# Fitting a minibinder to multidrug-efflux transporter 1 regulator

A tyrosine sits at the heart of this site on multidrug-efflux transporter 1 regulator, where helices 2 and 3 of an 87-residue minibinder both rest against it. All structures and binding outcomes here come from computed models of the complex, not from measurements.

Target sequence: MENKKLFQIGDVAKMFHISVGSLRRYEQAGLLKPEYTDPETGYRYYSARQFEVLNTIRYLRVLDMPLGQIGEFLGNRDIDVIEAKLLNQKKLIEKKRRELETIECKI

Starting binder: MTPEEYKELQEKLIAEGGKRLAELAKKLNLSEEDYREAKAYVDDFMSFFALLVKNGEIEKSDLEQFINSFMELLEKILKWHEKKRKQ

In silico complex, binder last:
Amino acid sequence: MENKKLFQIGDVAKMFHISVGSLRRYEQAGLLKPEYTDPETGYRYYSARQFEVLNTIRYLRVLDMPLGQIGEFLGNRDIDVIEAKLLNQKKLIEKKRRELETIECKI
Amino acid sequence: MTPEEYKELQEKLIAEGGKRLAELAKKLNLSEEDYREAKAYVDDFMSFFALLVKNGEIEKSDLEQFINSFMELLEKILKWHEKKRKQ
């Protein structure tokens, strides 16, 4: 059972003290992608895991890094770190699945 | 995790982040303004790590690895900022 908490775009904007317009600009620039978009309303939802990317974008904006440069800077580093973590978890799941399949064959 | 255990973890991580930032700030000779802004960023990240542990999304044993990766990223950001200022 998965009880992932999701946050509406307005709530995220309030938490991070940024405008909804800025969040949409980050999405359009490919820096941030909603965890879920409601197909009926089009409303965007974000997860807590995405807050680290948002916090980093906010900090880089405070340092006056242009939005396009933020994408280049983060694209290979933050994405690589996140992907490495997810890839490690994927490898662990695949290893456990193979172990379970081996047990089933012996039965 | 109890609320008391969560608050203690959060405070411990913020203190560790502050110690590591102080060392980095000295190494890079950060201005007072840059240090203040980096401190806020570091505190938010340490609070996030504590939240991940509280929610069971990562283990306490993983914290050192995540903190080390974060500090490496922070150093790269601060070096980029230093180069931009000197241009």

Each candidate mutates the template, meaning the best design so far. Target residues are always labelled as such, and all others belong to the binder.

## Helix 3 and the salt bridges

Q: Isoleucine goes in place of Leu78, a helix 3 residue that grazes target Tyr59. Which way does predicted affinity move?

A: Downward, so the template stays. The model finds no reliable placement for this candidate. Isoleucine branches next to the backbone and may fit this helix less comfortably.

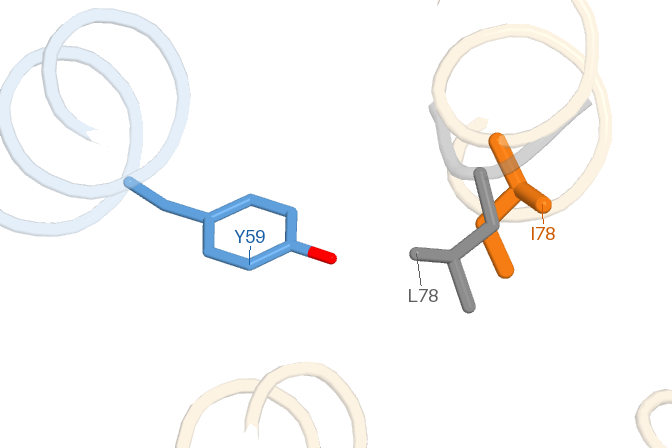
Isoleucine (orange) in place of Leu78 (gray), with target Tyr59 (blue). Here and below, any dashes link polar atoms that lie close in one sampled model; some don't hold up in repeat predictions, and the text doesn't count them.

Q: Phe66 on helix 3 brushes target Lys85. With tyrosine in place of Phe66, is binding expected to be better or worse?

A: Neither; it is predicted to be about the same, and the template stays. The binder shifts, the tyrosine brushes target Asn88, and Phe48 meets target Phe51. The added hydroxyl seems to contribute little at this edge.

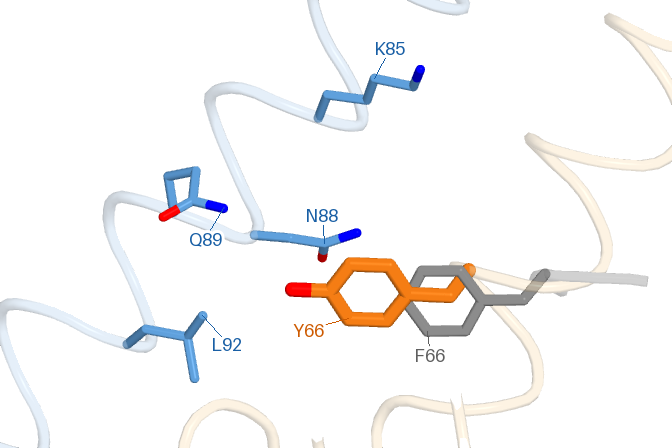
Tyrosine in place of Phe66, with target Lys85, Asn88, Gln89 and Leu92.

Q: Asp44 on helix 2 forms a salt bridge with target Arg58. Does glycine in place of Asp44 give the target a stronger predicted partner?

A: No, an equivalent one, so Asp44 stays. Glycine only skims target Glu52 and Asn55, while the binder shifts and Trp80 gains contact with target Leu63. That gain may offset the lost bridge.

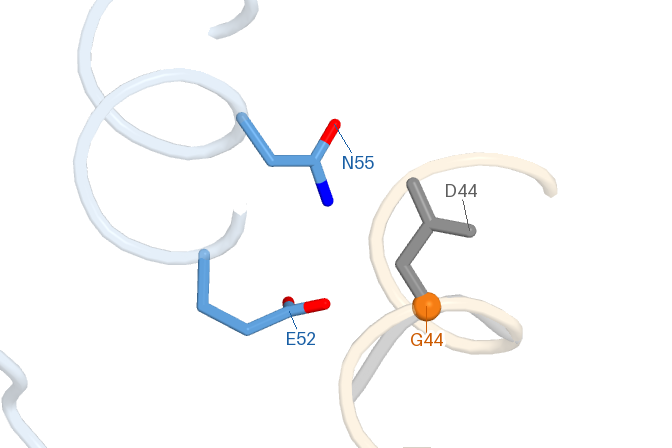
Glycine in place of Asp44, with target Glu52 and Asn55 and the old binder overlaid on the new pose.

Q: Glu57, in a loop, forms a salt bridge with target Arg49. With aspartate in place of Glu57, does the modelled binder attach better?

A: No, about as before, and Glu57 stays. The shorter acid loses the bridge and grazes target Gln89, while Glu72 nears the like charge of target Asp78. The bridge apparently adds little here.

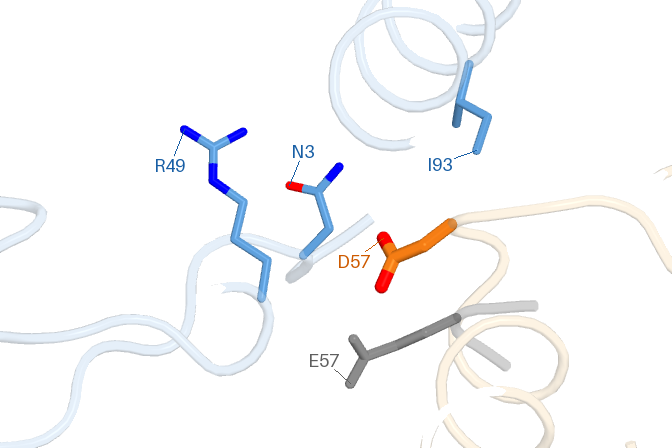
Aspartate in place of Glu57, with target Asn3, Arg49 and Ile93.

Q: Lys76 on helix 3 has no steady target contact. In which direction does glutamine in place of Lys76 shift affinity?

A: Neither; predicted affinity is about unchanged, and the template stays. Glutamine lightly touches target Arg77, probably too little to matter.

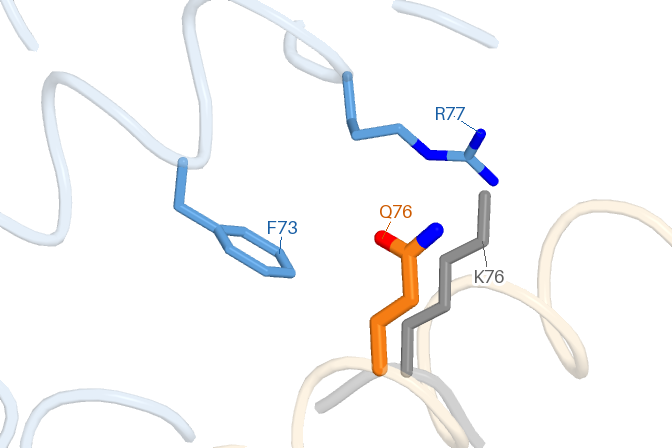
Glutamine in place of Lys76, with target Phe73 and Arg77.

Q: His81, late in helix 3, rests against target Leu63. Does a candidate with isoleucine in place of His81 bind better or worse?

A: Worse; predicted binding drops, and His81 stays. No dependable pose emerges to explain why, but a greasier side chain is evidently not enough beside this leucine.

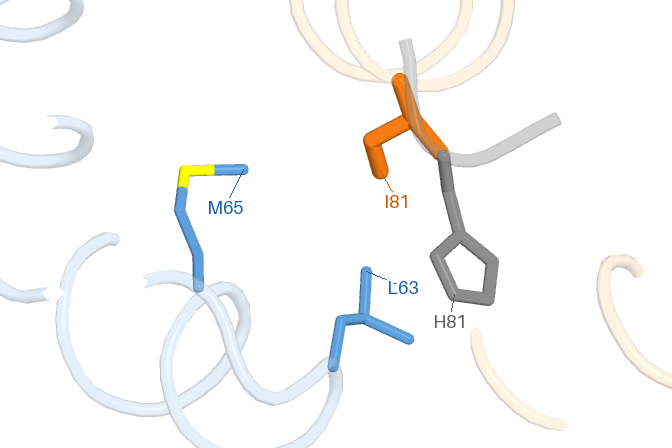
Isoleucine in place of His81, with target Leu63 and Met65.

## Helix 2 beside target Glu52

Q: On helix 2, Phe48 lies against target Glu52, while Phe49 has no consistent contact. Do isoleucine in place of Phe48 and tyrosine in place of Phe49 make a stronger partner?

A: Yes, a far stronger one by prediction, and this becomes the template. The binder shifts, Ile48 nestles against target Phe16, Phe51 and Asn55, and Tyr49 touches and hydrogen-bonds to target Glu52. Leu51 reaches target Phe51, Leu52 meets target Ala48, and Tyr41 gains a backbone hydrogen bond with target Asn55. Both nonpolar packing and a donor for the acid plausibly help, but neither mutation can be credited alone.

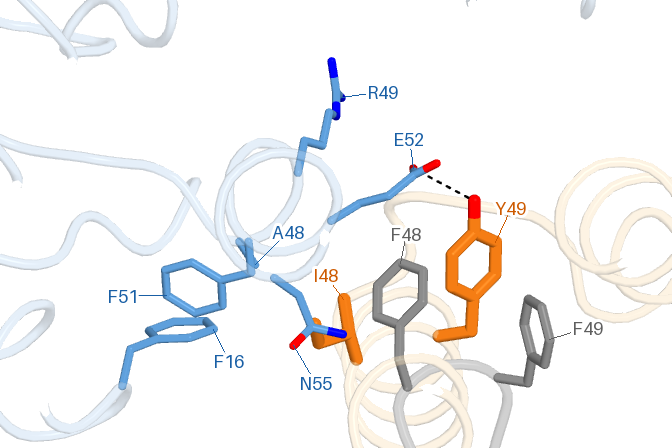
Isoleucine in place of Phe48 and tyrosine in place of Phe49, with target Phe16, Phe51, Glu52 and Asn55.

## The surface from target Tyr59 to Met65

Q: Trp80 on helix 3 leans on target Met65. Which way does lysine in place of Trp80 move predicted affinity?

A: Sharply downward, so Trp80 stays. The candidate cannot be placed with confidence. A slender, charged chain probably cannot replace a broad ring against methionine.

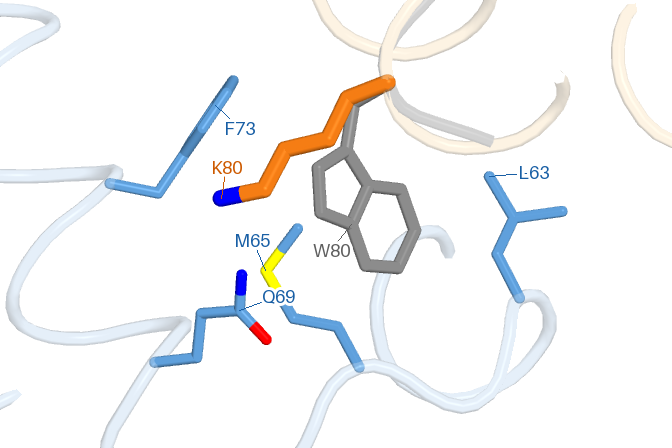
Lysine in place of Trp80, overlaid on the earlier pose, with target Leu63, Met65, Gln69 and Phe73.

Q: His81 still contacts target Leu63. With phenylalanine in place of His81, should we expect better or worse binding?

A: Far worse, the model predicts, and the template stays. There is no trustworthy pose to inspect. The position may need some polarity, or may not accommodate the larger ring.

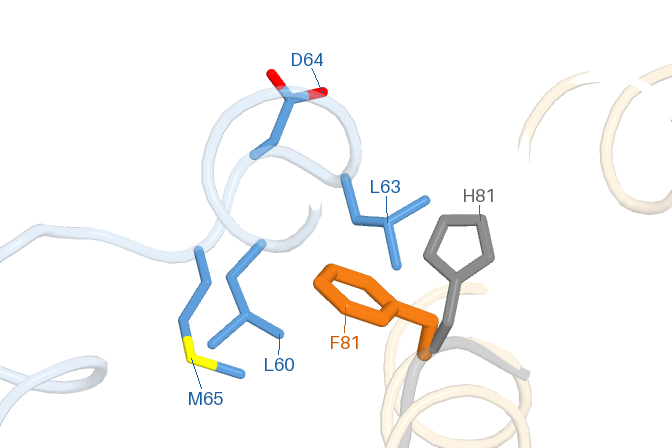
Phenylalanine in place of His81, overlaid on the earlier pose, with target Leu60, Leu63, Asp64 and Met65.

Q: Ala38 on helix 2 just reaches target Tyr59. Does valine in place of Ala38 give the target a stronger partner?

A: No, a much weaker predicted one, so Ala38 stays. The complex has no convincing arrangement. Valine's branches may crowd a tight space, and it favors helices less than alanine does.

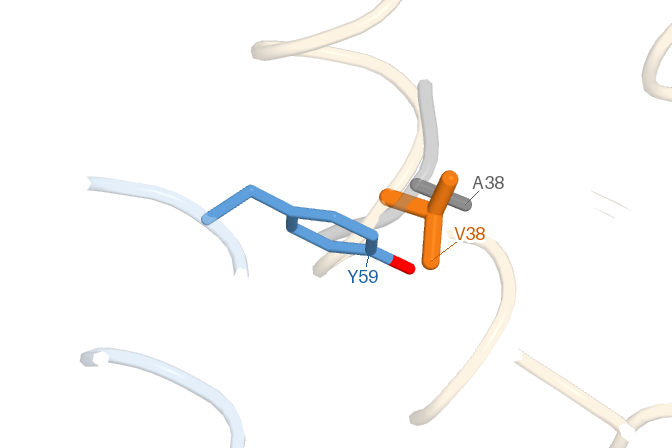
Valine in place of Ala38, overlaid on the earlier pose, with target Tyr59.

Q: Trp80 and His81 contact target Met65 and Leu63, respectively. With phenylalanine in place of Trp80 and lysine in place of His81, does the binder attach better?

A: No, it is predicted to attach far less well, and neither mutation is kept. Its placement is uncertain. Losing the large tryptophan ring is a plausible cause, although this pair cannot separate the effects.

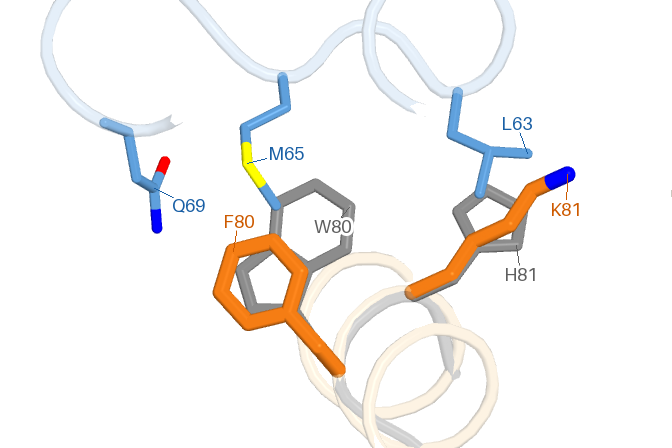
Phenylalanine in place of Trp80 and lysine in place of His81, overlaid on the earlier pose, with target Leu63, Met65 and Gln69.

Q: Glu57 pairs with target Arg49, and Trp80 covers target Met65. Where does predicted affinity go with aspartate in place of Glu57 and leucine in place of Trp80?

A: Downward, and the template stays. Aspartate loses the bridge and skims target Ala48, while leucine hardly reaches target Met65. Aspartate alone is neutral on the starting design, so suspicion falls on the smaller side chain at position 80.

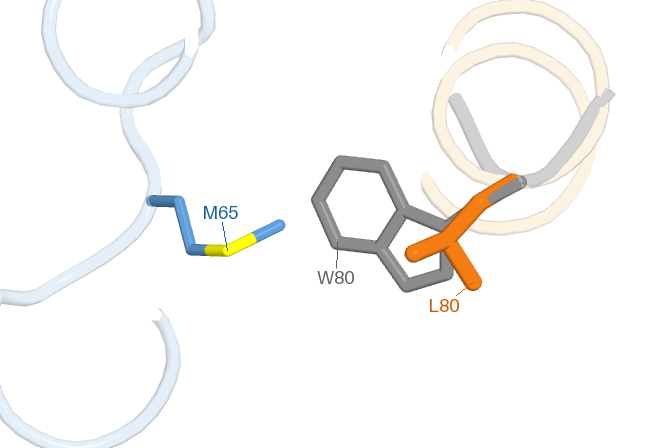
Leucine in place of Trp80, with target Met65 and the old binder overlaid on the new pose.

Q: Glu37 on helix 2 presses against target Val62. Is binding better or worse with leucine in place of Glu37?

A: Better; predicted binding improves, and this becomes the template. Leucine keeps the contact with target Val62, and Glu57 now also packs against target Arg49. A hydrocarbon side chain likely suits valine better than a carboxylate, which prefers water.

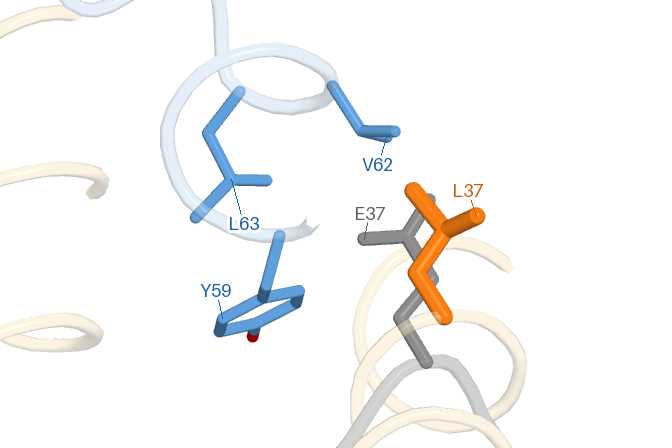
Leucine in place of Glu37, with target Tyr59, Val62 and Leu63.

## Across the faces of helices 2 and 3

Q: On helix 2, Ile48 contacts target Phe16, Phe51, Glu52 and Asn55, while Leu52 contacts target Ala48, Arg49 and Glu52. Does lysine in place of both Ile48 and Leu52 make a stronger partner?

A: No, a far weaker one in the model, so the template stays. The binder shifts, and Lys48 forms a salt bridge with target Glu52 but leaves the aromatic rings. Lys52 only grazes that acid. Tyr49, Leu51 and Glu57 lose their packing against target Glu52, Phe51 and Arg49, respectively. The new charge pair apparently cannot repay the lost packing.

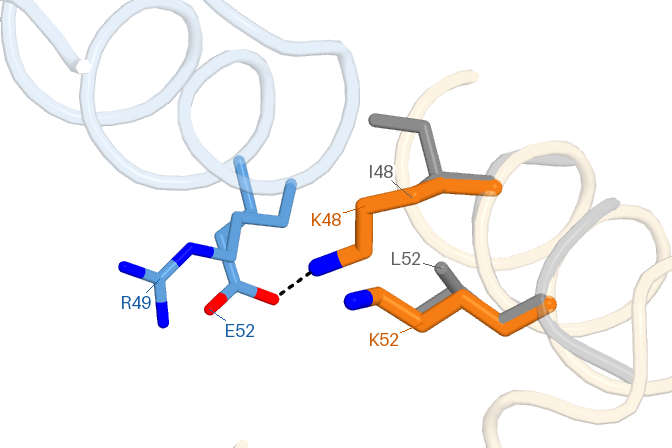
Lysine in place of both Ile48 and Leu52, with target Arg49 and Glu52 and the old binder overlaid on the new pose.

Q: Loop residue Asn29 has no steady target contact, and His81 touches target Leu63. With glycine in place of Asn29 and lysine in place of His81, does the modelled binder attach better?

A: No, about as before, and neither is kept. Glycine makes no steady contact either, while lysine holds onto target Leu63, probably through its hydrocarbon stem. Trp80 gains packing with target Phe73, but Leu73 loses it with target Phe73 and Arg77, as does Tyr49 with target Glu52. Lysine's tolerance here suggests that the earlier pair at positions 80 and 81 suffers mainly from losing tryptophan.

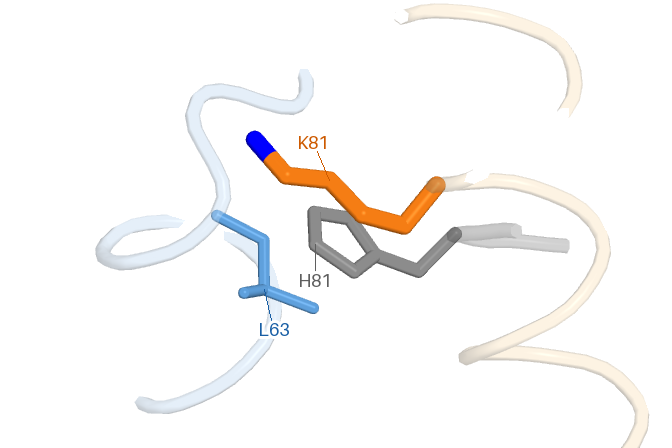
Lysine in place of His81, with target Leu63.

Q: Ala38 lightly touches target Tyr59. Which way does glycine in place of Ala38 shift predicted affinity?

A: Downward, so alanine stays. Glycine still grazes target Tyr59, but Ile48 loses its packing with target Phe16, and Tyr49 with target Glu52. Glycine may loosen helix 2. Taken with valine, this suggests a need for a small, helix-favoring residue.

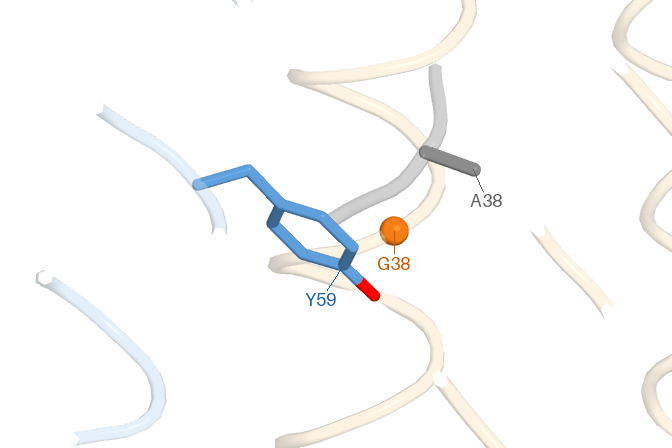
Glycine in place of Ala38, with target Tyr59.

Q: Phe45 on helix 2 lies against target Glu52. Does a candidate with glutamine in place of Phe45 bind better or worse?

A: Better; computed binding improves, and this becomes the template. Glutamine hydrogen-bonds to target Glu52 and Asn55. Its amide can both donate and accept hydrogen bonds, which likely suits this polar patch better than a phenyl ring.

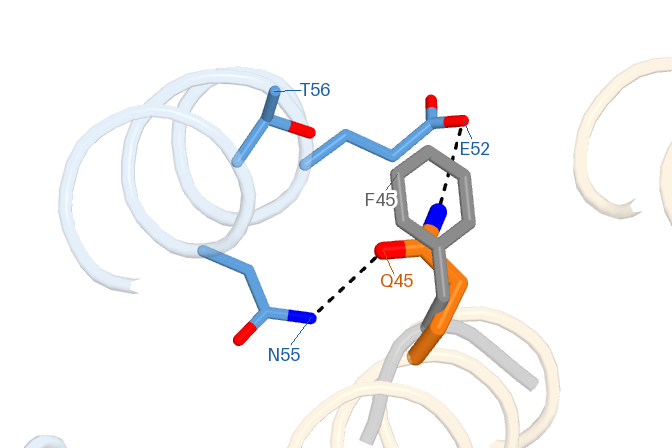
Glutamine in place of Phe45, with target Glu52, Asn55 and Thr56.

Q: Ser69 on helix 3 makes no lasting target contact. With glutamine in place of Ser69, does the binder attach better?

A: No, it is predicted to attach about as before, and Ser69 stays. The longer side chain only brushes target Ala84, probably too lightly to help.

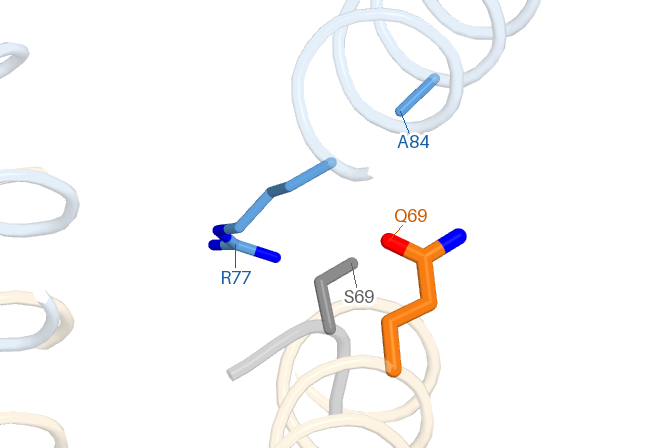
Glutamine in place of Ser69, with target Arg77 and Ala84.

## The whole interface

The best design carries leucine in place of Glu37, glutamine in place of Phe45, isoleucine in place of Phe48 and tyrosine in place of Phe49. It is predicted to bind far better than the start, and its interface is modelled with confidence.

Final binder: MTPEEYKELQEKLIAEGGKRLAELAKKLNLSEEDYRLAKAYVDDQMSIYALLVKNGEIEKSDLEQFINSFMELLEKILKWHEKKRKQ

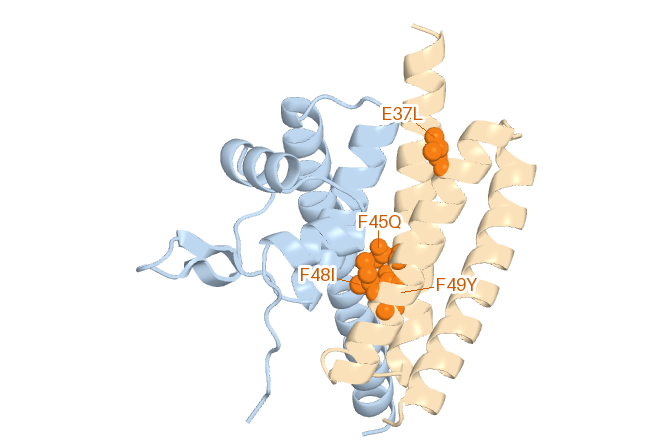
The final complex, with the target pale blue, the binder pale orange and side chains that differ from the start as orange spheres.

On helix 2, the predictions favor nonpolar side chains flanking a polar middle. Leu37 meets target Val62, while Ile48, Leu51 and Leu52 cover the patch formed by target Phe16, Phe51 and Ala48. Between them, Gln45 hydrogen-bonds to target Glu52 and Asn55, and Tyr41 lies against target Tyr59 while bonding to target Thr56. Tyr49 has no steady contact in the final model, so its own contribution is uncertain.

On helix 3, they favor retaining the large Trp80 ring against target Met65 and Gln69. Position 81 seems to need a polar side chain that can also pack against target Leu63, such as histidine or lysine. Leu73, Leu74 and Ile77 cover target Tyr59, Leu60 and Phe73, although no candidate tests them.

Asp44, Glu57 and Lys76 form salt bridges with target Arg58, Arg49 and Asp80, respectively, but each tolerates a replacement in the starting design. The predictions argue for avoiding lysines together at positions 48 and 52, smaller residues at 80, isoleucine or phenylalanine at 81, isoleucine at 78, and valine or glycine in place of Ala38.